Substitutions in a minibinder against a Secundilactobacillus similis peptidase metallopeptidase domain-containing protein

Target sequence: MNLLKQGLLLLGMLGGLVTEPLSSRAKLVTRTEFARGQLPRMTQWSQFQSADRTTDRAPLAVGPVWTPATQRWQQTTITYRLAPMSAYYRQIWRSAARHWSRVSLINLVETKAKSADITVQTKKQPAHVAPSIVGMTTSRHYSRTKLANLNVLATATATLYRDTTKALRYTRLQRIHVAEHEFGHTLGLQHAPFQQSVMYYVTRDRTITVADIRGIQRAYAN

Starting binder sequence: MILKVLVPLAPYSETDVDMDKVDKEIDKRAKEILKKYFDEVKQIGIGKFEVFSKEPKTEKELEKIEKEFQKELKKALKEIEKEFGVEIPII

Folding the sequences together gives this model.
Amino acid sequence: MNLLKQGLLLLGMLGGLVTEPLSSRAKLVTRTEFARGQLPRMTQWSQFQSADRTTDRAPLAVGPVWTPATQRWQQTTITYRLAPMSAYYRQIWRSAARHWSRVSLINLVETKAKSADITVQTKKQPAHVAPSIVGMTTSRHYSRTKLANLNVLATATATLYRDTTKALRYTRLQRIHVAEHEFGHTLGLQHAPFQQSVMYYVTRDRTITVADIRGIQRAYAN
Amino acid sequence: MILKVLVPLAPYSETDVDMDKVDKEIDKRAKEILKKYFDEVKQIGIGKFEVFSKEPKTEKELEKIEKEFQKELKKALKEIEKEFGVEIPII
Repeated sequence: MNLLKQGLLLLGMLGGLVTEPLSSRAKLVTRTEFARGQLPRMTQWSQFQSADRTTDRAPLAVGPVWTPATQRWQQTTITYRLAPMSAYYRQIWRSAARHWSRVSLINLVETKAKSADITVQTKKQPAHVAPSIVGMTTSRHYSRTKLANLNVLATATATLYRDTTKALRYTRLQRIHVAEHEFGHTLGLQHAPFQQSVMYYVTRDRTITVADIRGIQRAYAN
Repeated sequence: MILKVLVPLAPYSETDVDMDKVDKEIDKRAKEILKKYFDEVKQIGIGKFEVFSKEPKTEKELEKIEKEFQKELKKALKEIEKEFGVEIPII
């Protein structure tokens, strides 16, 4: 297959942190495309919470592992918008987006358009939610549309709870870790069943790892 | 010929250093290198570029450009490490 006609060139330095080469053995696969704005399609919701602590600590992974994904976007350039928030939290969300974009084929692009793929928000925690919950992501995916055997995302909303992280004395960097975790859910990643991942259920001191990059590559590079 | 170019790097280690400035410098240097091989270069995101070549390039020419780019980028990353006092994982 002629990669030049697909218009993609990889010039990255992915070294030993990512063991599977992007497109090295595979041609870029022509995916089934669909036009937005045609007939309405059925969608389903998913919701994920992240916490400051867990009752059941997962093991440390042994050997090569990857963070699981159940969903993905049709495209790899994905827009996000910031709901109203302070400059402090805007910088936190922007840093998390830059971190995901730096390490992978994903291009997270900020927009002010209400039609953005992802909305990120910083809110007070609802009064009856458990006080250890620091973040939450909800997403919608099309019920019958799959790409690379994954459900195709339609929209997603990621939330960081400012009062909860403040009460628990999170640093700015630790809040960035929460935002990275929630962005990971908006990209279709699930909680990791091992500790070496930003997608571990408790993310205060966890950032993006090789396992998460492998998870993204497995979900999006094919 | 228009190509989309990806320049991903290994994840940064856990650190309090604000890497936004470093990321911008990395991409500035990556863009400068790409301009040696392509007629136009436009950044479309972090580590993401569109490049234009008036004369189409073969797969073999692109492989050579990739090798030269990686060599030049590695050198640039070492200079950035010294300038900003940071460690950028290179493998």

All structures and binding changes were computed predictions for each variant, not measurements.

1. Asp27→Ser removed a carboxylate in the binder's first helix that had formed a salt bridge with target Arg102. The variant was predicted to bind far worse than the starting design, and it could not be placed reliably on the target. Serine is short and uncharged, so losing the ion pair was the likely cause.

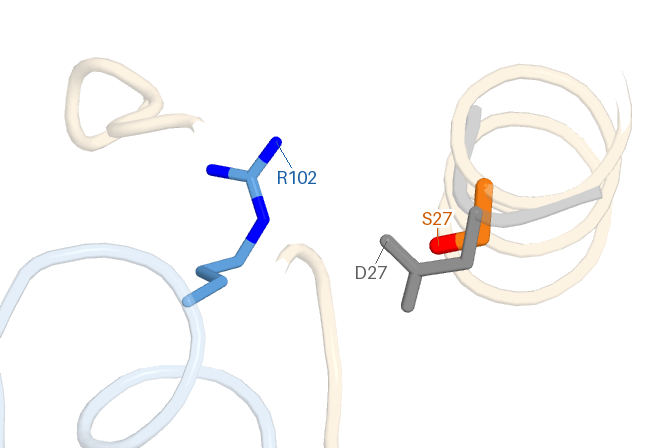
Asp27→Ser beside target Arg102, with the old side chain in gray, the new one in orange and the target in blue. Each close-up shows one of several predicted models, with close polar atoms joined by dashes; the text goes by what most predictions agree on, which may be fewer bonds.

2. Ala10→Ile enlarged a binder loop residue that had only grazed target Leu17 and Val103. Predicted binding weakened. The isoleucine found no lasting partner, the binder shifted, and its Tyr12 left target Arg102. In this setting the loop apparently had no good place for a branched side chain.

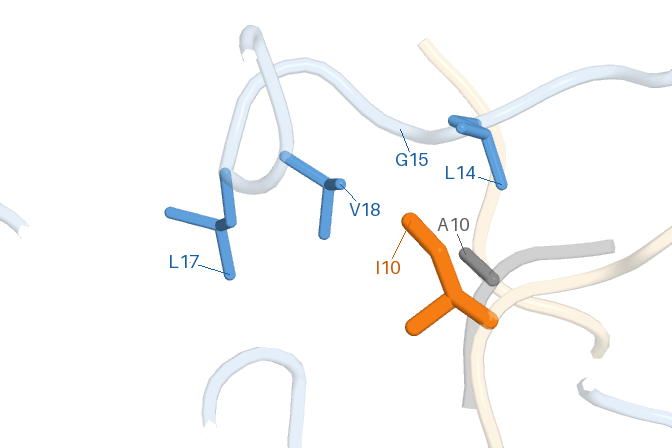
Ala10→Ile with target Leu14, Gly15, Leu17 and Val18.

3. Leu6→Tyr altered the binder's first strand, where leucine had packed against target Leu8, Leu10 and Leu105 and made backbone hydrogen bonds with target Leu9 and Leu11. The substitution was predicted to be neutral and was not kept. In a shifted pose, tyrosine lay against target Leu10, Ser104 and Leu105 without those backbone bonds. New contacts from binder Glu14 to target Arg98 and His99 may have offset the loss.

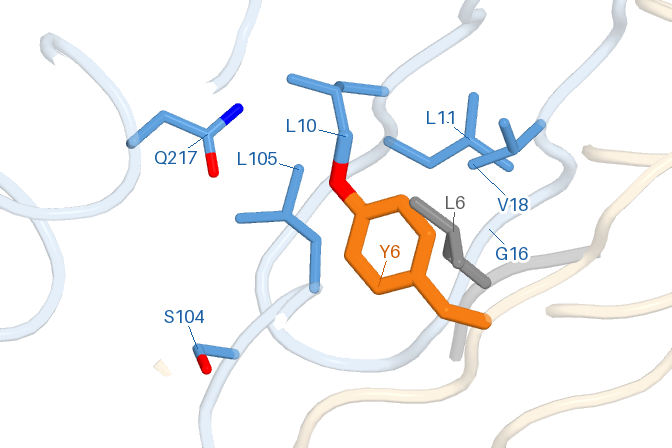
Leu6→Tyr among target residues including Leu10, Leu11, Ser104 and Leu105.

4. Leu34→Phe put an aromatic ring at a first-helix position that had brushed target Leu11. This variant was predicted to bind worse. Phenylalanine made no consistent target contact, binder Leu3 and Val5 came away from target Leu9, and binder Pro8 lost its backbone bond to target Met13. The extra bulk may have disturbed the first strand.

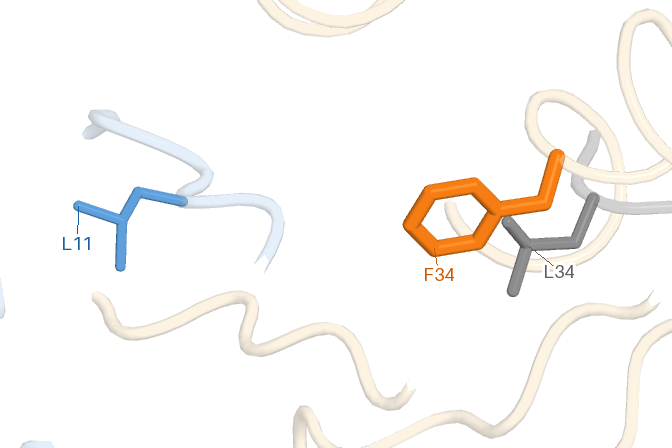
Leu34→Phe near target Leu11.

5. Leu73→Glu introduced a charge where the binder's second helix rested on target Met13. It was predicted to be deleterious. Glutamate still touched Met13, and binder Glu14 gained contacts with target Arg98 and His99, while binder Glu59 left target Leu4. A carboxylate probably suited the nonpolar methionine less well than leucine had.

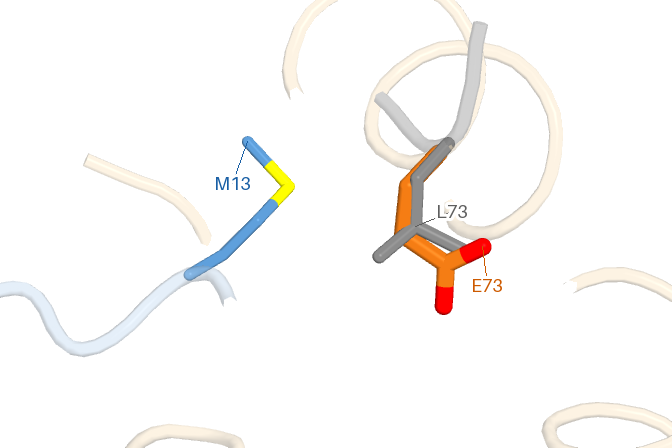
Leu73→Glu beside target Met13.

6. Lys48→Glu reversed a charge in the binder's third strand. The lysine had hydrogen-bonded to the backbone of target Ser101, Ser104 and Ile106 and lain against Leu105 and Asn107. Binding was predicted to be far weaker, and no dependable bound arrangement emerged. Lysine can donate hydrogen bonds to a cluster of backbone carbonyls, whereas glutamate was probably repelled by them.

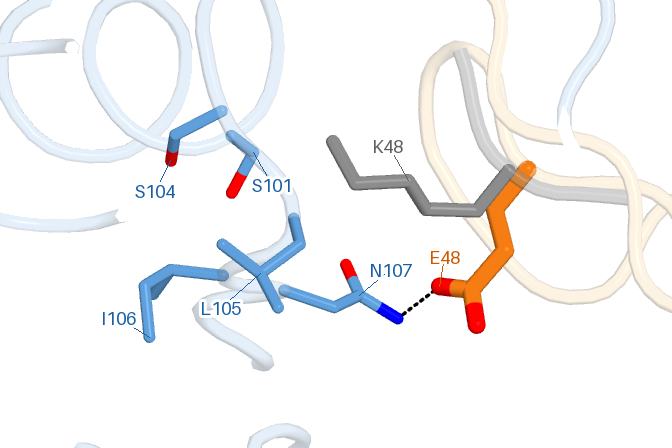
Lys48→Glu with target Ser101, Ser104, Leu105, Ile106 and Asn107.

7. Tyr12→Gln replaced a ring in the binder loop that had leaned on target Arg102. The variant was predicted to bind better and became the incumbent. The pose shifted, with glutamine meeting target Leu173 and binder Lys4, Leu6 and Ala10 reaching target Leu105, Ser104 and His99, respectively. Backbone hydrogen bonds to target Arg102 and Met13 were lost, so the benefit may have come from the overall reseating more than from any single contact.

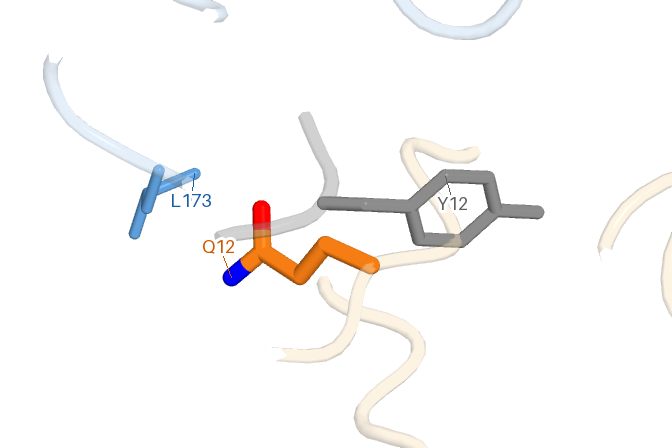
Tyr12→Gln near target Leu173, with the old binder superimposed on the new pose.

8. Ala10→Ile and Thr15→Glu were made together in the binder loop. In the incumbent, Ala10 touched target His99, and Thr15 was marginally within reach of target Arg172. The pair was predicted to be beneficial, and both were carried forward. Ile10 nestled against target His99, Val103 and Ile208, while Glu15 stayed peripheral. Binder Glu14 and Ile91 also picked up target Thr171 and Val210, respectively. The reseated loop may have offered isoleucine a site unavailable in trial 2, although the two substitutions' contributions could not be separated.

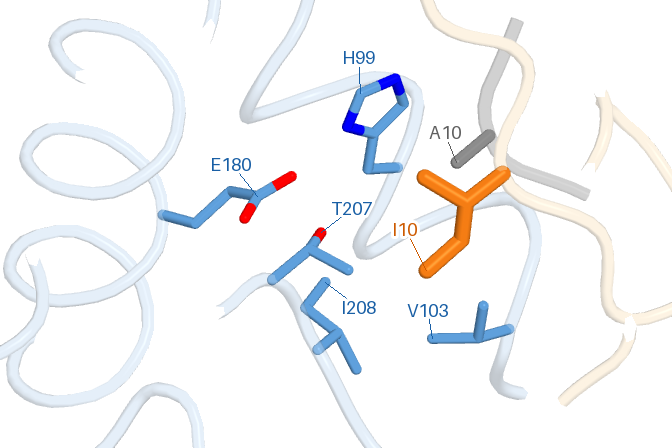
Ala10→Ile with target His99, Val103, Glu180, Thr207 and Ile208.

9. Asp27→Ile exchanged the first-helix salt bridge to target Arg102 for a hydrophobic side chain. The prediction was for far weaker binding than the incumbent's. Isoleucine made no stable contact, the binder moved, and its loop lost hydrogen bonds to target His99, Arg172 and Leu173. Together with the serine result, this suggested that the position needed its negative charge.

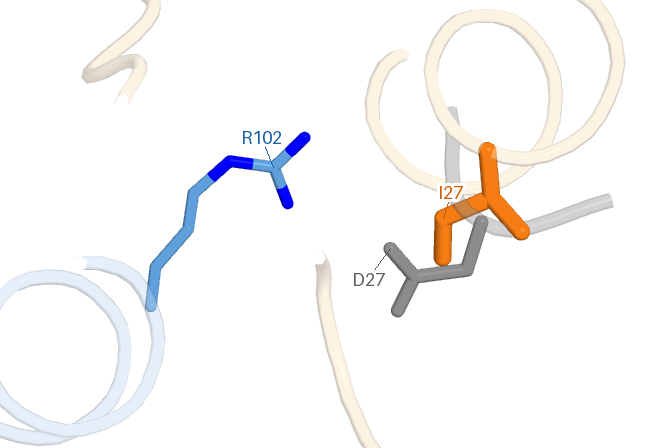
Asp27→Ile beside target Arg102.

10. Asp20→Glu lengthened another first-helix acid, one paired with target Arg98. Predicted binding was essentially unchanged, and the incumbent stayed. Glutamate only skimmed Arg98, and binder Leu6 traded target Val103 for Leu105. This salt bridge seemed dispensable, at least with the charge retained.

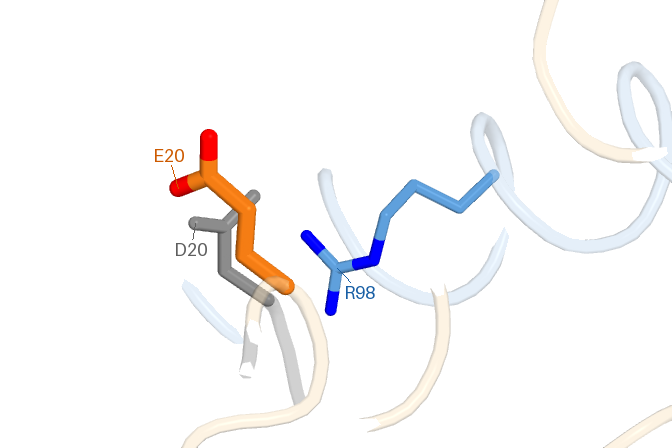
Asp20→Glu beside target Arg98.

11. Gln70→Leu changed a second-helix residue that had no persistent target contact in the incumbent. The variant was predicted to bind more tightly and was adopted. Leucine settled against target Leu11, and in the adjusted pose binder Leu6, Pro8 and Leu9 met target Leu105, Ile213 and Arg102, respectively. The added nonpolar packing plausibly outweighed a lost salt bridge between binder Asp16 and target Arg172.

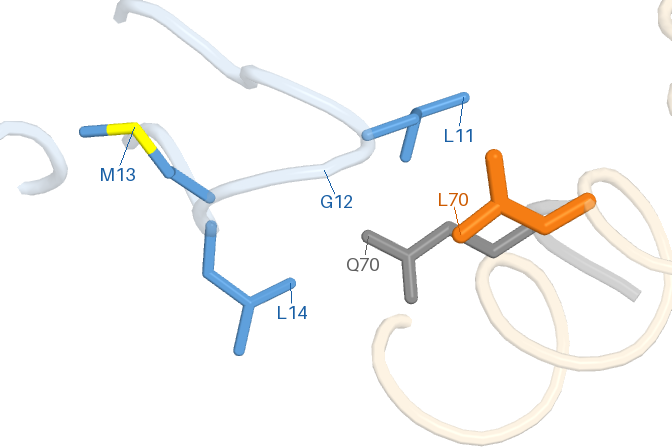
Gln70→Leu with target Leu11, Gly12, Met13 and Leu14.

12. Asp23→Val removed a first-helix acid that had formed salt bridges with target Arg98 and Arg102 and a backbone hydrogen bond to the latter. It was predicted to be strongly deleterious. Valine merely rested on Arg102, and binder Pro11 lost its contacts with target His99 and Arg102. Leaving both arginines without this countercharge was the likely cost, perhaps compounded by valine's low helix propensity.

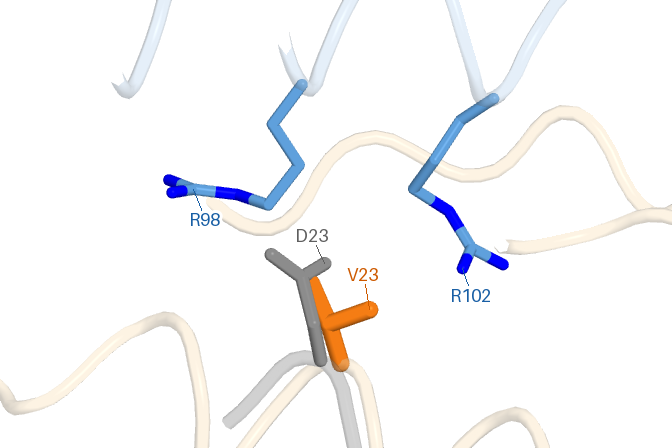
Asp23→Val with target Arg98 and Arg102.

13. Ile2→Val and Leu6→Glu were combined in the first strand. Ile2 had no regular target partner, whereas Leu6 paired with the backbone of target Leu9 and Leu11 and contacted Leu10, Ser104 and Leu105. The variant was predicted to bind far worse. Neither new residue held on to the target, the pose changed, and binder Ile44 lost its hydrogen bond to target Asn107. A charge among leucines was the more plausible cause, though neither substitution was tested alone.

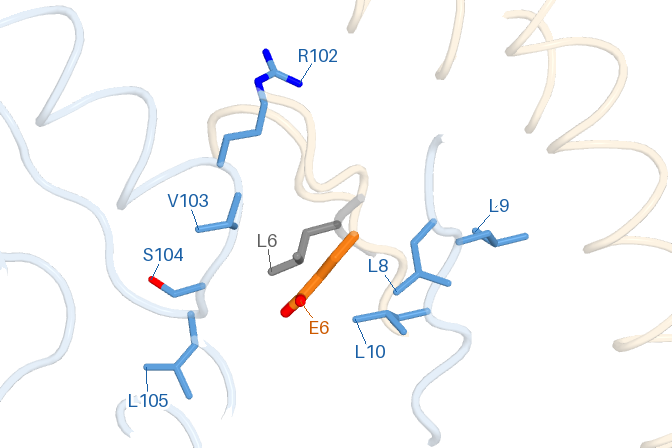
Leu6→Glu among target residues including Leu8, Leu9, Leu10, Ser104 and Leu105.

14. Glu59→Gln neutralized a second-helix residue that had touched target Leu4 at the start but no longer did so consistently. The substitution was predicted to make no appreciable difference and was set aside. Glutamine also stayed free of the target, suggesting that the charge mattered little here.

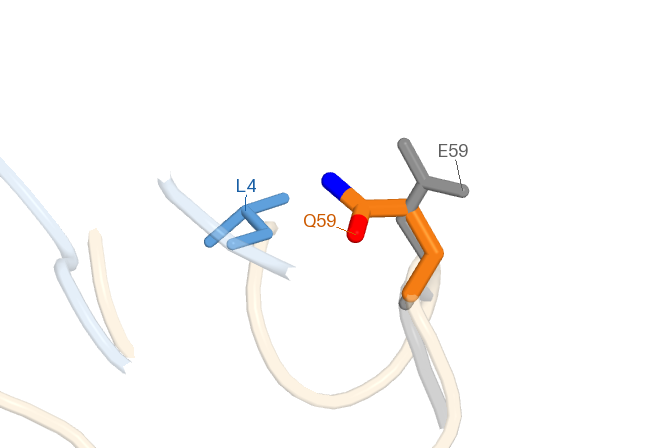
Glu59→Gln with target Leu4.

15. Val5→Ile added a carbon to a first-strand side chain lying against target Leu9. The predicted effect was neutral, so valine remained. Isoleucine gave up that contact and made only a glancing one with target Leu11. The position appeared to tolerate either of these strand-favoring, branched residues.

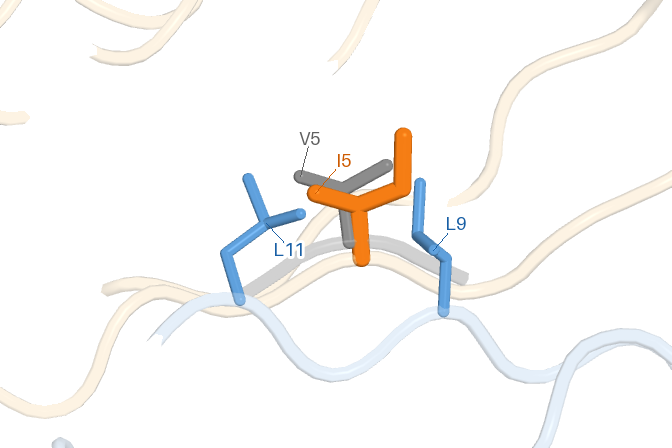
Val5→Ile with target Leu9 and Leu11.

16. Glu63→Lys reversed a second-helix charge at the fringe of target Leu14. This variant was predicted to bind about as well as the incumbent, which was retained. Lysine formed no sustained contact, so the position probably lay too far out for its charge to count.

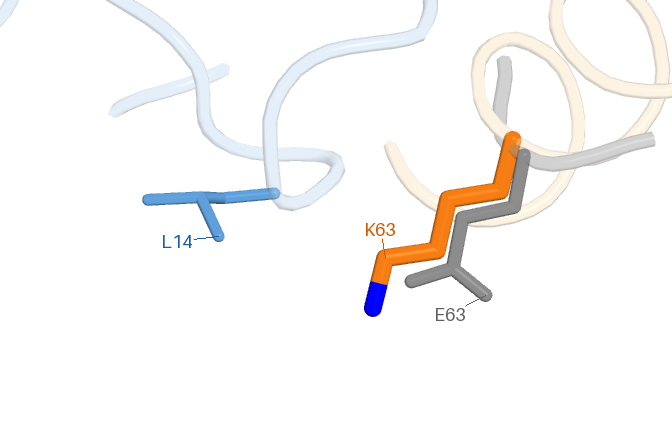
Glu63→Lys near target Leu14.

17. Glu14→Asp and Ile91→Tyr shortened a loop acid and enlarged the binder's C-terminal residue. Glu14 had hydrogen-bonded to target Thr171 and the backbone of Arg172 and Leu173, and Ile91 had sat against target Thr209, Val210 and Ile213. Together they were predicted to weaken binding greatly. In the shifted complex, Asp14 scarcely reached Leu173, while Tyr91 contacted target Val103, Ile208, Thr209 and Ile213 and hydrogen-bonded to the Ile208 backbone. Aspartate may have been too short to keep the polar network, or tyrosine may have displaced the binder; the trial did not distinguish these.

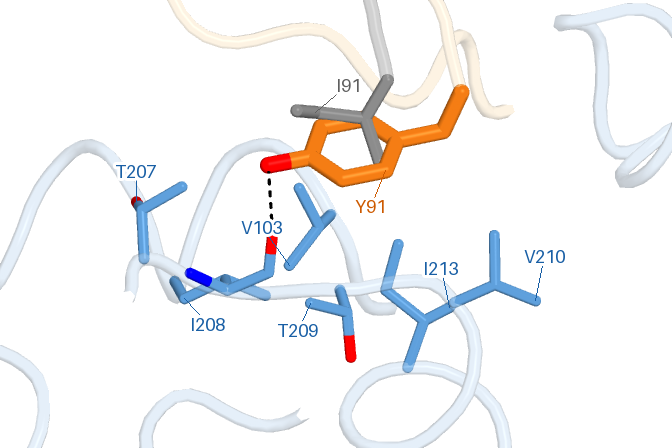
Ile91→Tyr with target Val103, Thr207, Ile208, Thr209, Val210 and Ile213.

The best design was the incumbent from trial 11, carrying Ala10→Ile, Tyr12→Gln, Thr15→Glu and Gln70→Leu. It was predicted to bind far better than the starting design, with a confidently modelled interface.

Final binder sequence: MILKVLVPLIPQSEEDVDMDKVDKEIDKRAKEILKKYFDEVKQIGIGKFEVFSKEPKTEKELEKIEKEFLKELKKALKEIEKEFGVEIPII

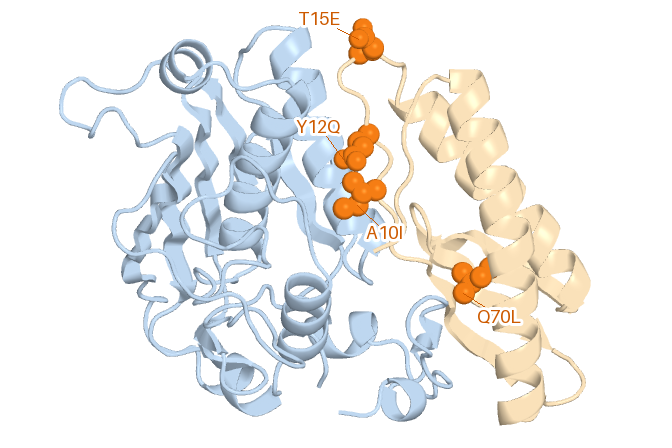
The whole final complex, with the target in pale blue, the binder in pale orange and the side chains that differ from the start as orange spheres.

For this target, the predictions favored charged anchors surrounded by nonpolar packing. The anchors were binder Asp23 and Asp27, facing target Arg102 (and Arg98, for Asp23), and binder Lys48, donating hydrogen bonds to the target backbone at Ser101, Ser104 and Ile106. The target's leucine-rich segment was best matched by backbone pairing with the binder's first strand, a large uncharged residue at binder position 6, and leucines at 70 and 73. In the binder loop, glutamine was preferred to tyrosine at 12, and Ile10 was favored only in the company of Gln12 and Glu15. Binder Glu14 and Ile91 appeared worth keeping, though they were changed only as a pair.

The predictions argued against neutralizing or reversing the anchors, placing carboxylates against the target's nonpolar side chains, and adding bulk at binder position 34. The substitutions tried at binder positions 5, 20, 59 and 63 made little predicted difference.